The surface this nanobody covers on its target, an FeS cluster biogenesis domain-containing protein from Cytophagia, is made mostly of strands, with helices and loops alongside. It offers aromatic and aliphatic side chains, exposed backbone and a few charges. All structures and binding effects described here are computed, not measured.

Target sequence: MSNTGAPVRFTESAKANLLPLVHDGKMPEPFIRVGMKGGTCGGTYVLGFDSKTEFDEEYLIDEIPLLIDRRQLLFVLGTEIDFEARANGFYLHKPSTL

Starting nanobody: QVQLQESGGGLVQPGGSLRLSCAASGLISRINAMGWFRQAPGKEREFVAMISSIFGRIDYADSVKGRFTISRDNGKNTVYLQMDSLKPEDTAVYYCAATTNFLLGSDEEEDYDSWGQGTQVTVSS

The two are predicted to dock like this:
Amino acid sequence: MSNTGAPVRFTESAKANLLPLVHDGKMPEPFIRVGMKGGTCGGTYVLGFDSKTEFDEEYLIDEIPLLIDRRQLLFVLGTEIDFEARANGFYLHKPSTL
Amino acid sequence: QVQLQESGGGLVQPGGSLRLSCAASGLISRINAMGWFRQAPGKEREFVAMISSIFGRIDYADSVKGRFTISRDNGKNTVYLQMDSLKPEDTAVYYCAATTNFLLGSDEEEDYDSWGQGTQVTVSS
């Protein structure tokens, strides 16, 4: 909702689990990367700590510093980053069309 | 850019114990989780256990729950697998693995970016 125009969005639960790392200076790398591995059509999503490269676009979304490789942007555009407390881990979902 | 070195494998009788170690070096600041996989002769590599220190997650394959314990050494980037009540079915090459990815699915080998060379565990009388 507050992220209109942003390439990805965070749920409230994802923010609750990421913002403490950001605010306390506890991120092991300066950014969180959203991307893909294993090819553009058959790849899997990745979410991890990383540093900026020449191909990356920087974003600041809900105070979270984020990187997306420009070459992968269309494949991650519109995804939602969520946290599942039962599994104590993150998911990345494509939003529903309608 | 992450190097992993396993140690602690060997020959042990059924019911015995072994402790595997995996030391990580290189660009270790990016590691979210470390874990263990194993491969028996003629079988596919299978998940054994994982630990994520940043998000506090530990998971085990059903076949080893209650017998194996994964842990890590604070500040040394070393992960241990304590293997108790060993069975002949546990005979395999055990691989350490690490991932920078913190999405769910850590029991899938495709999510792991770095791999050790393996250490043999043999459970035989």
């Amino acid at each position: 909702m507050s992220n209109t125009g942003a390439p990805v969005r965070f749920t409230e639960s994802a923010k609750a689990n990421l913002l403490p790392l950001v605010h306390d200076g506890k991120m092991p790398e300066p950014f969180i990367r959203v991307g893909m591995k294993g090819g553009t059509c058959g790849g899997t999503y990745v979410l991890g700590f990383d540093s900026k490269t020449e191909f990356d676009e920087e974003y600041l979304i809900d105070e979270i510093p984020l990187l997306i490789d420009r070459r992968q942007l269309l494949f991650v555009l519109g995804t939602e980053i969520d946290f599942e407390a039962r599994a104590n881990g993150f998911y990345l979902h494509k939003p529903s069309t309608l | 850019q992450v190097q992993l070195q396993e140690s602690g494998g060997g020959l042990v009788q059924p019911g015995g114990s072994l402790r595997l170690s995996c030391a990580a070096s290189g660009l270790i600041s990016r590691i979210n989780a470390m874990g263990w996989f194993r491969q028996a002769p003629g079988k596919e590599r299978e998940f054994v256990a994982m630990i994520s220190s940043i998000f506090g997650r530990i998971d085990y394959a059903d076949s080893v729950k209650g017998r194996f314990t994964i842990s890590r050494d604070n500040g040394k980037n070393t992960v241990y697998l304590q293997m108790d009540s060993l069975k002949p079915e546990d005979t395999a090459v055990y691989y350490c693995a690490a991932t920078t990815n913190f999405l769910l699915g850590s029991d899938e080998e495709e999510d792991y970016d770095s791999w050790g060379q393996g250490t043999q565990v043999t459970v035989s009388s």

Numbering runs sequentially along each chain, without an antibody scheme. At the start, the binder's CDR1 meets target P28, E29 and D50, and its CDR2 meets L21, F49, N88 and F90. CDR3 lies along target Y45 to F49 and G89 to L92. Each candidate is built from and compared with the current lead, initially the starting design.

What follows from N to R at position 101 and F to V at position 102? In CDR3, N101 touches target V46 and hydrogen-bonds to the L47 backbone, while F102 pairs backbones with target L47 and rests against L47, G48, F49 and F90.

Prediction: Computed binding goes down, and no reliable pose emerges. Arginine may fit poorly and valine may cover too little surface, but their effects cannot be separated.

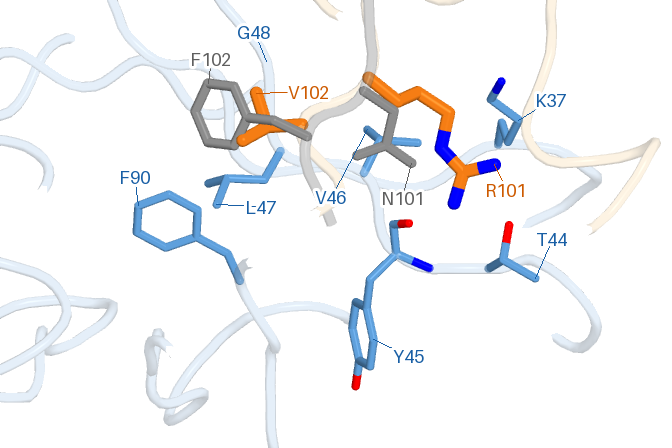
Binder R101 and V102 are overlaid on the earlier pose near target V46, L47 and F90, with old side chains gray, new ones orange and target residues blue. These views use one predicted model apiece and draw its polar contacts as dashes; the description keeps to bonds found in a majority of the models.

How does T to Y at position 100 fare? This CDR3 threonine only grazes target L47, G48 and F49.

Prediction: Predicted affinity is higher, and this candidate becomes the current lead. Y100 lies against target V46 and G48, and binder F55 gains contact with target F49. The larger side chain probably covers strand surface that threonine hardly reaches.

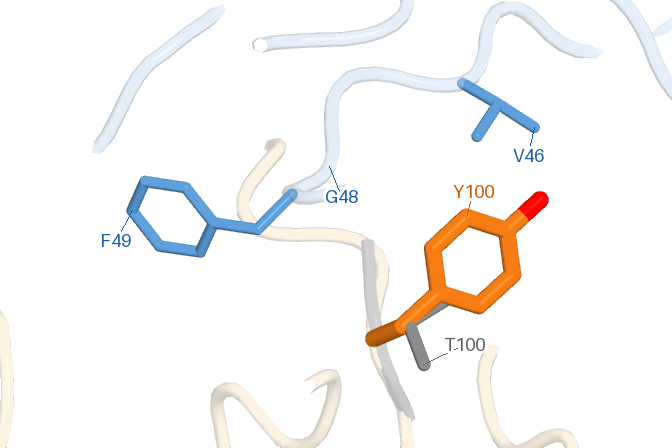
T to Y at binder position 100 appears with target V46, G48 and F49.

What about F to W at position 55 with Y to Q at position 100? F55 in CDR2 touches target L18, L21, F49 and F90, and its backbone bonds to N88. Binder Y100 covers target V46 and G48.

Prediction: Computed binding goes up, and both substitutions carry forward. W55 keeps the old contacts, reaches target F83 and hydrogen-bonds to the N17 backbone. Q100 trades packing for hydrogen bonds to target D50 and the F49 backbone. Tryptophan's broad ring and NH group seem suited to a hydrophobic patch with a polar rim, though either substitution could supply the gain.

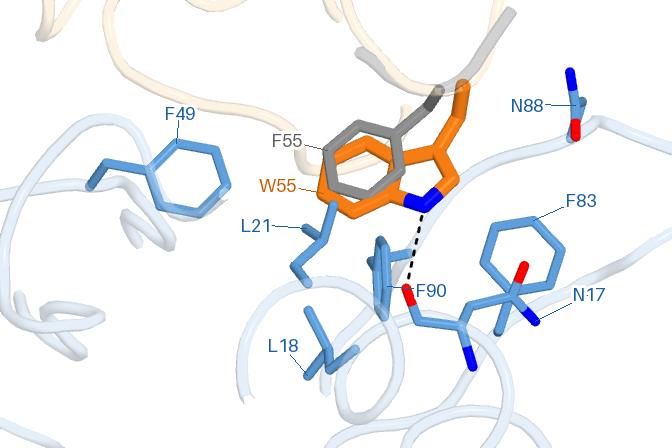
F to W at binder position 55 is shown among target N17, L21, F49, F83 and F90.

What does N to L at position 101 do? In the current lead, N101 touches target V46 and hydrogen-bonds to the backbone of Y45 and L47.

Prediction: Predicted binding is greatly reduced, and the binder cannot be placed with confidence. Leucine is similar in size but lacks the amide, so losing those hydrogen bonds is the likely cause.

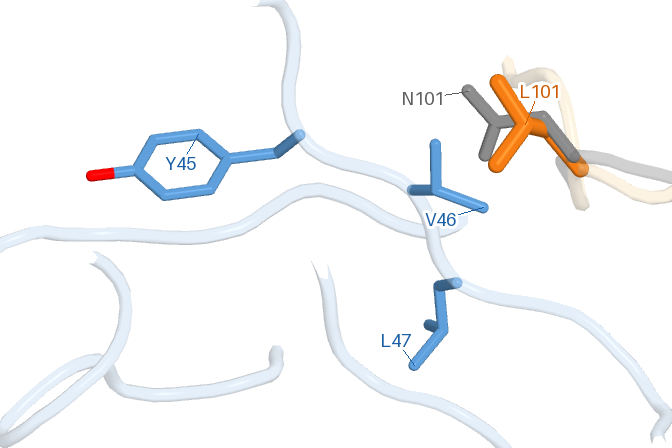
Binder L101 is overlaid on the earlier pose beside target Y45, V46 and L47.

What happens with L to S at position 104, E to L at position 110 and Y to S at position 112, all in CDR3? L104 contacts target A87, G89, F90 and Y91 and pairs backbones with F90. The backbones of binder E110 and Y112 bond to target K37.

Prediction: Predicted affinity is far lower, with no dependable pose. Serine plausibly leaves leucine's patch uncovered, although the other substitutions may contribute.

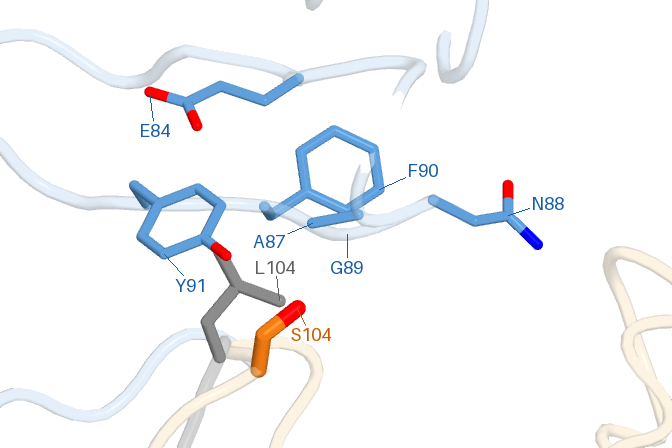
L to S at binder position 104 appears with target A87, G89, F90 and Y91.

How do R to G at position 30, F to I at position 102 and L to K at position 103 combine? R30 in CDR1 touches target E29 and forms a salt bridge with D50. Binder F102 covers target L47 to F49 and F90, and L103 sits among target Y45 to L47 and F90 to L92.

Prediction: Computed binding goes down sharply, leaving the pose uncertain. A lost salt bridge, a lost ring and a charge in hydrophobic surroundings could each be costly.

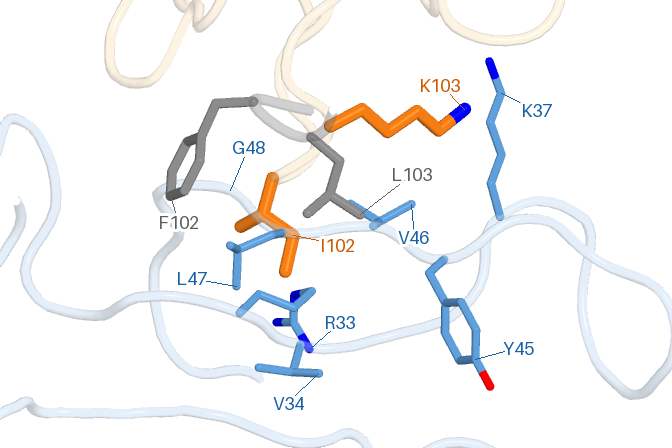
Binder I102 and K103 are overlaid on the earlier pose near target Y45, V46, L47 and G48.

What comes of R to K at position 30 and W to T at position 55? R30 meets target E29 and D50, while W55 spans target L18, L21, F49, F83 and F90 and bonds to N17 and N88.

Prediction: Predicted binding is reduced. K30 retains the salt bridge to target D50, but T55 reaches only target N88 and F90. Binder I54 loses target P28, and binder R57 gains a bond to the target A87 backbone. Shrinking the hydrophobic footprint at position 55 seems the likelier cause, though it is not isolated.

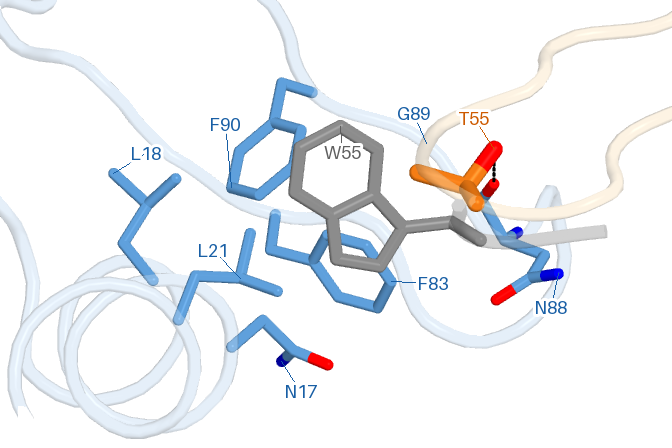
W to T at binder position 55 is shown with target L21, F83, N88 and F90.

Where do N to T at position 32, I to F at position 54 and Q to N at position 100 take the design? N32 in CDR1 has no steady contact, I54 in CDR2 touches target L21, P28 and F49, and Q100 bonds to target F49 and D50.

Prediction: Predicted binding is improved, making this the current lead. T32 now meets target F49, F54 keeps isoleucine's partners, and N100 only brushes the target. Binder R30 gains a salt bridge to target E29 and binder F102 reaches target L18, while binder S29 stops packing against target P28 and E29. Closer packing around target F49 may outweigh the lost hydrogen bonds, but no single substitution can be credited.

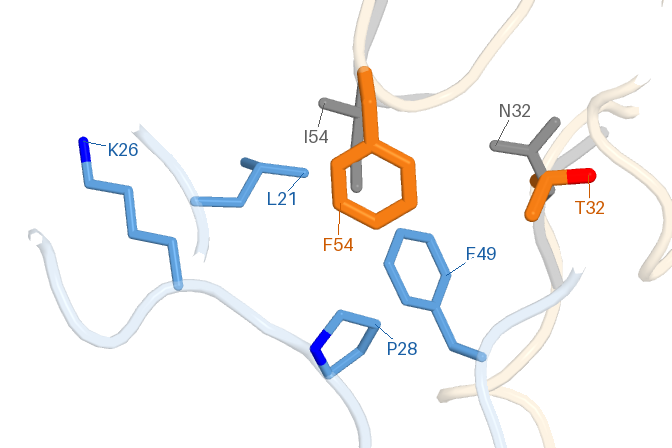
The substitutions to binder F54 and T32 appear with target L21, P28 and F49.

What is the effect of N to M at position 100, N to A at position 101 and E to D at position 110? N100 skims target L47 to F49, N101 bonds to the target Y45 and L47 backbone, and E110 now has no steady partner.

Prediction: Predicted affinity is much lower, and the new contacts cannot be trusted. Alanine cannot make asparagine's side-chain bonds, so position 101 is the main suspect.

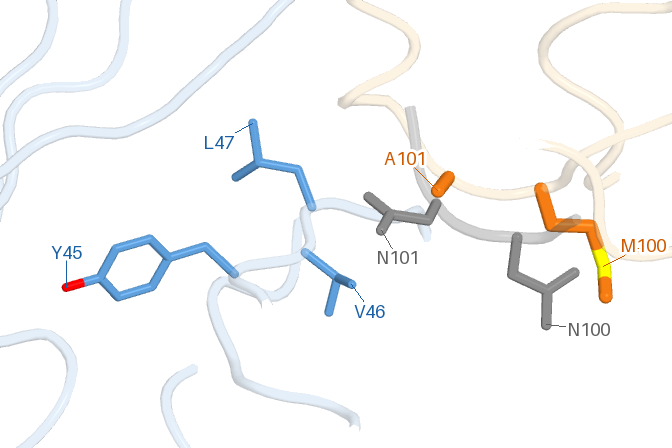
The substitutions to binder A101 and M100 are shown beside target Y45, V46 and L47.

How about L to V at position 27 with F to Y at position 102? L27 in CDR1 makes no lasting contact, whereas F102 sits among target L18, I32, L47, G48, F49 and F90.

Prediction: Computed binding goes down steeply. V27 still has no steady partner, and Y102 keeps its backbone pairing but loses target L18 and I32. Binder W55 also loses target F49, and binder R30 its salt bridge to target E29. The pocket probably has no room or partner for the added hydroxyl, although an indirect effect of V27 remains possible.

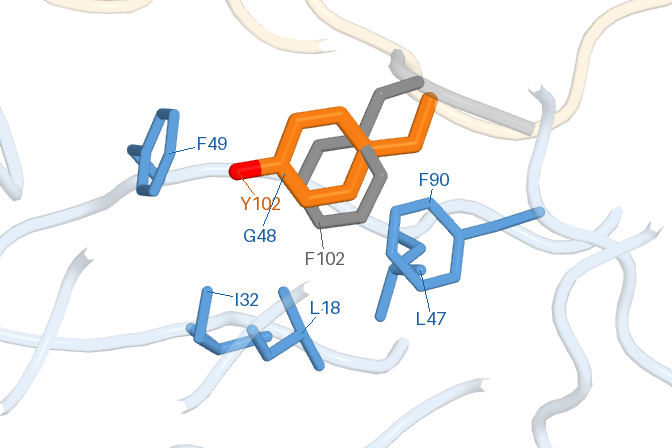
F to Y at binder position 102 appears among target L18, I32, L47, F49 and F90.

What do L to Y at position 103 and Y to E at position 112 bring? L103 touches target Y45 to L47 and F90 to L92, while Y112 now lacks a steady contact.

Prediction: This candidate's predicted affinity is lower. Y103 loses target V46 and F90, and E112 finds no partner. Binder R30, W55 and F102 lose packing against target D50, L21 and L18, respectively, which suggests that the bulkier ring shifts the binder's seating.

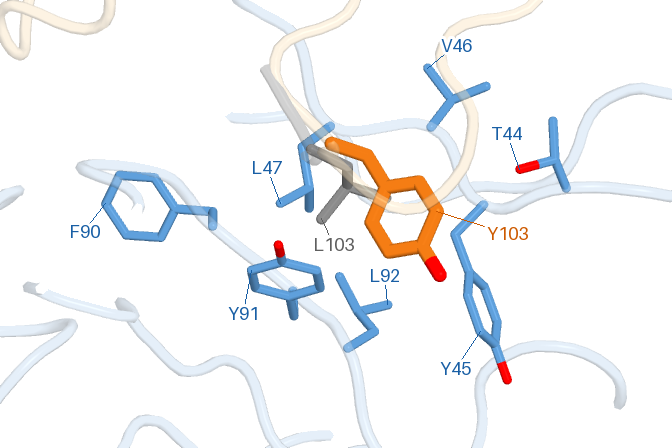
L to Y at binder position 103 is shown with target Y45, L47, Y91 and L92.

What results from S to E at position 29 and L to V at position 103? Binder S29 hydrogen-bonds to target E29, and binder L103 spans the target strands carrying L47 and F90.

Prediction: Predicted binding is strongly reduced, with no convincing pose. Valine may be too short to span the strands, and the new glutamate may repel target E29.

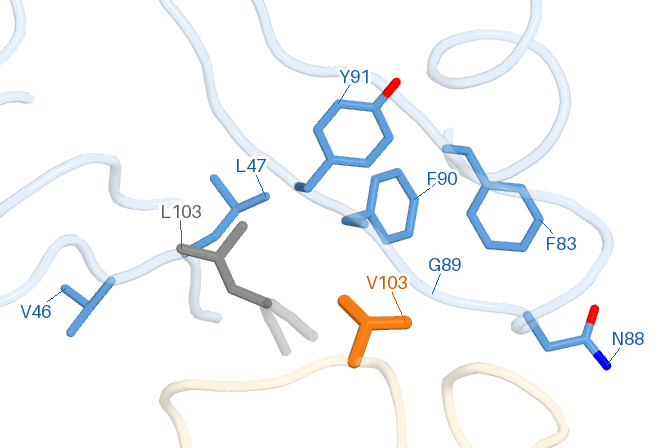
Binder V103 is overlaid on the earlier pose near target V46, L47, F90 and Y91.

How does CDR1 respond to R to K at position 30 and T to I at position 32? R30 forms salt bridges with target E29 and D50, and T32 touches target F49.

Prediction: Computed binding goes down. Binder I32 still touches target F49, while K30 keeps the salt bridge to target D50 but not to E29. Arginine's broader charged group may serve these acids better, though isoleucine could share the blame.

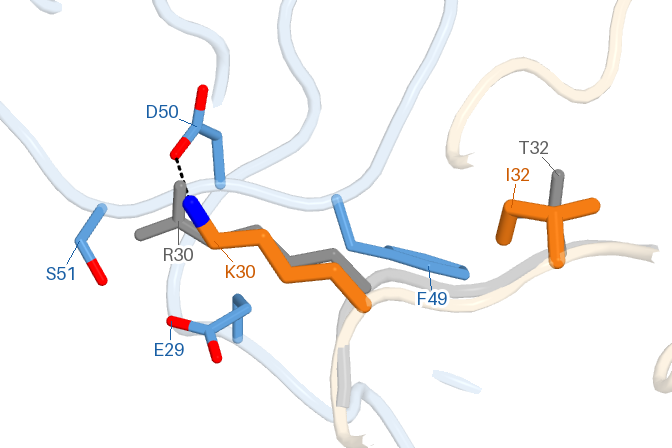
The substitutions to binder K30 and I32 appear with target E29, F49 and D50.

What about D to E at position 113 alone? This CDR3 aspartate forms a salt bridge with target K37.

Prediction: Predicted binding is essentially unchanged, so the current lead keeps D113. E113 makes the same salt bridge, presumably because the flexible lysine accommodates either length.

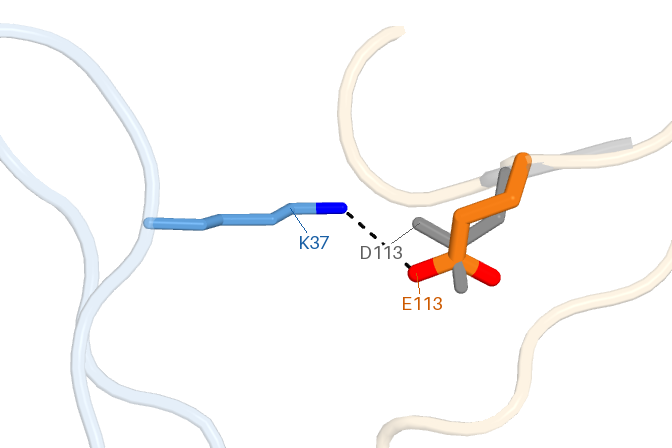
D to E at binder position 113 is shown beside target K37.

How does N to L at position 101 fare in the current lead as it now stands? N101 still touches target V46 and bonds to the Y45 and L47 backbone.

Prediction: Once again, predicted affinity is far lower. L101 touches target V46 without those hydrogen bonds. Binder R57 gains contact with target N88, but W55 loses its bond to that residue, R30 its packing against target D50, and D113 its salt bridge. The amide appears to help position the wider interface.

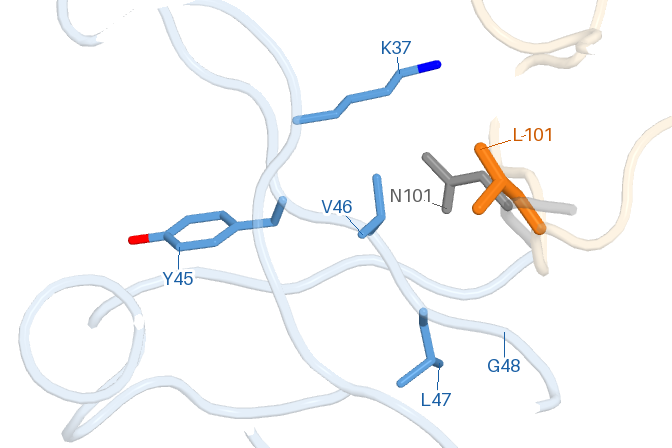
N to L at binder position 101 appears with target K37, Y45, V46 and L47.

What follows from S to T at position 29, N to G at position 100 and L to D at position 104? S29 bonds to target E29, N100 brushes target L47 to F49, and L104 covers target A87 and G89 to Y91.

Prediction: Computed binding goes down by a wide margin, and the pose is unresolved. Aspartate may be a poor match for leucine's patch, and glycine may loosen CDR3.

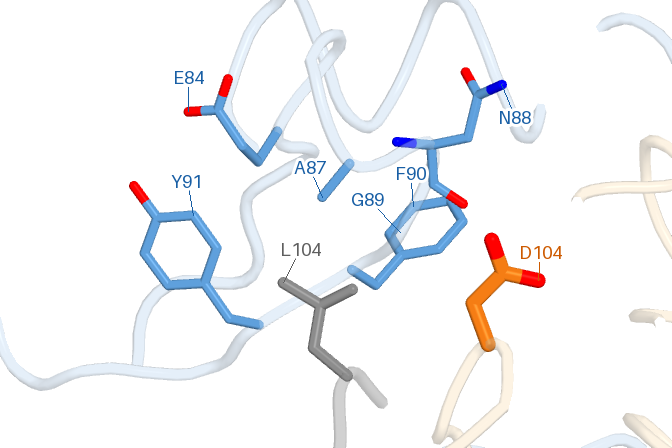
Binder D104 is overlaid on the earlier pose near target E84, A87, F90 and Y91.

What does R to S at position 57 do? This CDR2 arginine makes only glancing contact with target A87 and N88.

Prediction: Predicted binding is reduced, even though S57 hydrogen-bonds to the backbone of both residues. The contacts do not explain this result.

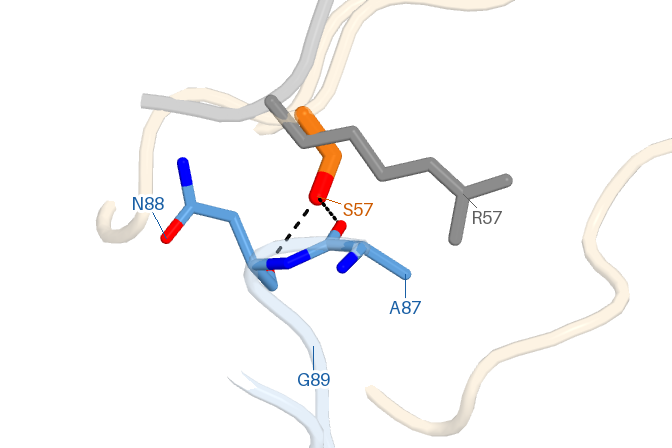
R to S at binder position 57 is shown with target A87, N88 and G89.

The best design is the current lead, carrying N to T at position 32, I to F at position 54, F to W at position 55 and T to N at position 100. Its predicted affinity is far higher than the starting design's, and its interface is modelled with moderate confidence.

Final nanobody: QVQLQESGGGLVQPGGSLRLSCAASGLISRITAMGWFRQAPGKEREFVAMISSFWGRIDYADSVKGRFTISRDNGKNTVYLQMDSLKPEDTAVYYCAATNNFLLGSDEEEDYDSWGQGTQVTVSS

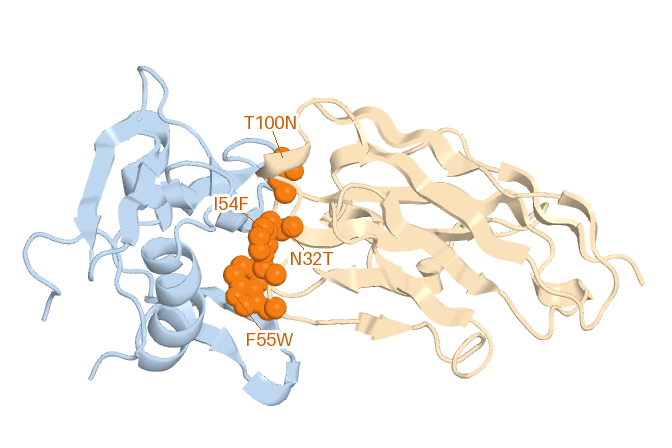
The whole final complex shows the target in pale blue and the binder in pale orange, with side chains that differ from the start as orange spheres.

Against this target, the predictions favor a CDR3 that pairs backbones with target L47 and F90 and fits the strands closely. That means asparagine at binder position 101 to bond to exposed backbone, phenylalanine at 102 for the hydrophobic pocket, and leucines at 103 and 104. They also favor aromatic F54 and W55 over the patch around target L21 and F49, with binder T32 nearby, although these arrive in combined substitutions. Charges are best matched by arginine at binder position 30, facing target E29 and D50, and either acid at 113, facing target K37. Binder position 100 accepts varied side chains, and position 57 does better with arginine than serine.

The clearest thing to avoid for predicted binding is replacing the amide at binder position 101 with a hydrophobic group. The combined candidates also argue against a small residue at 55, a smaller or hydroxylated one at 102, a change of size or charge at 103, and a polar one at 104.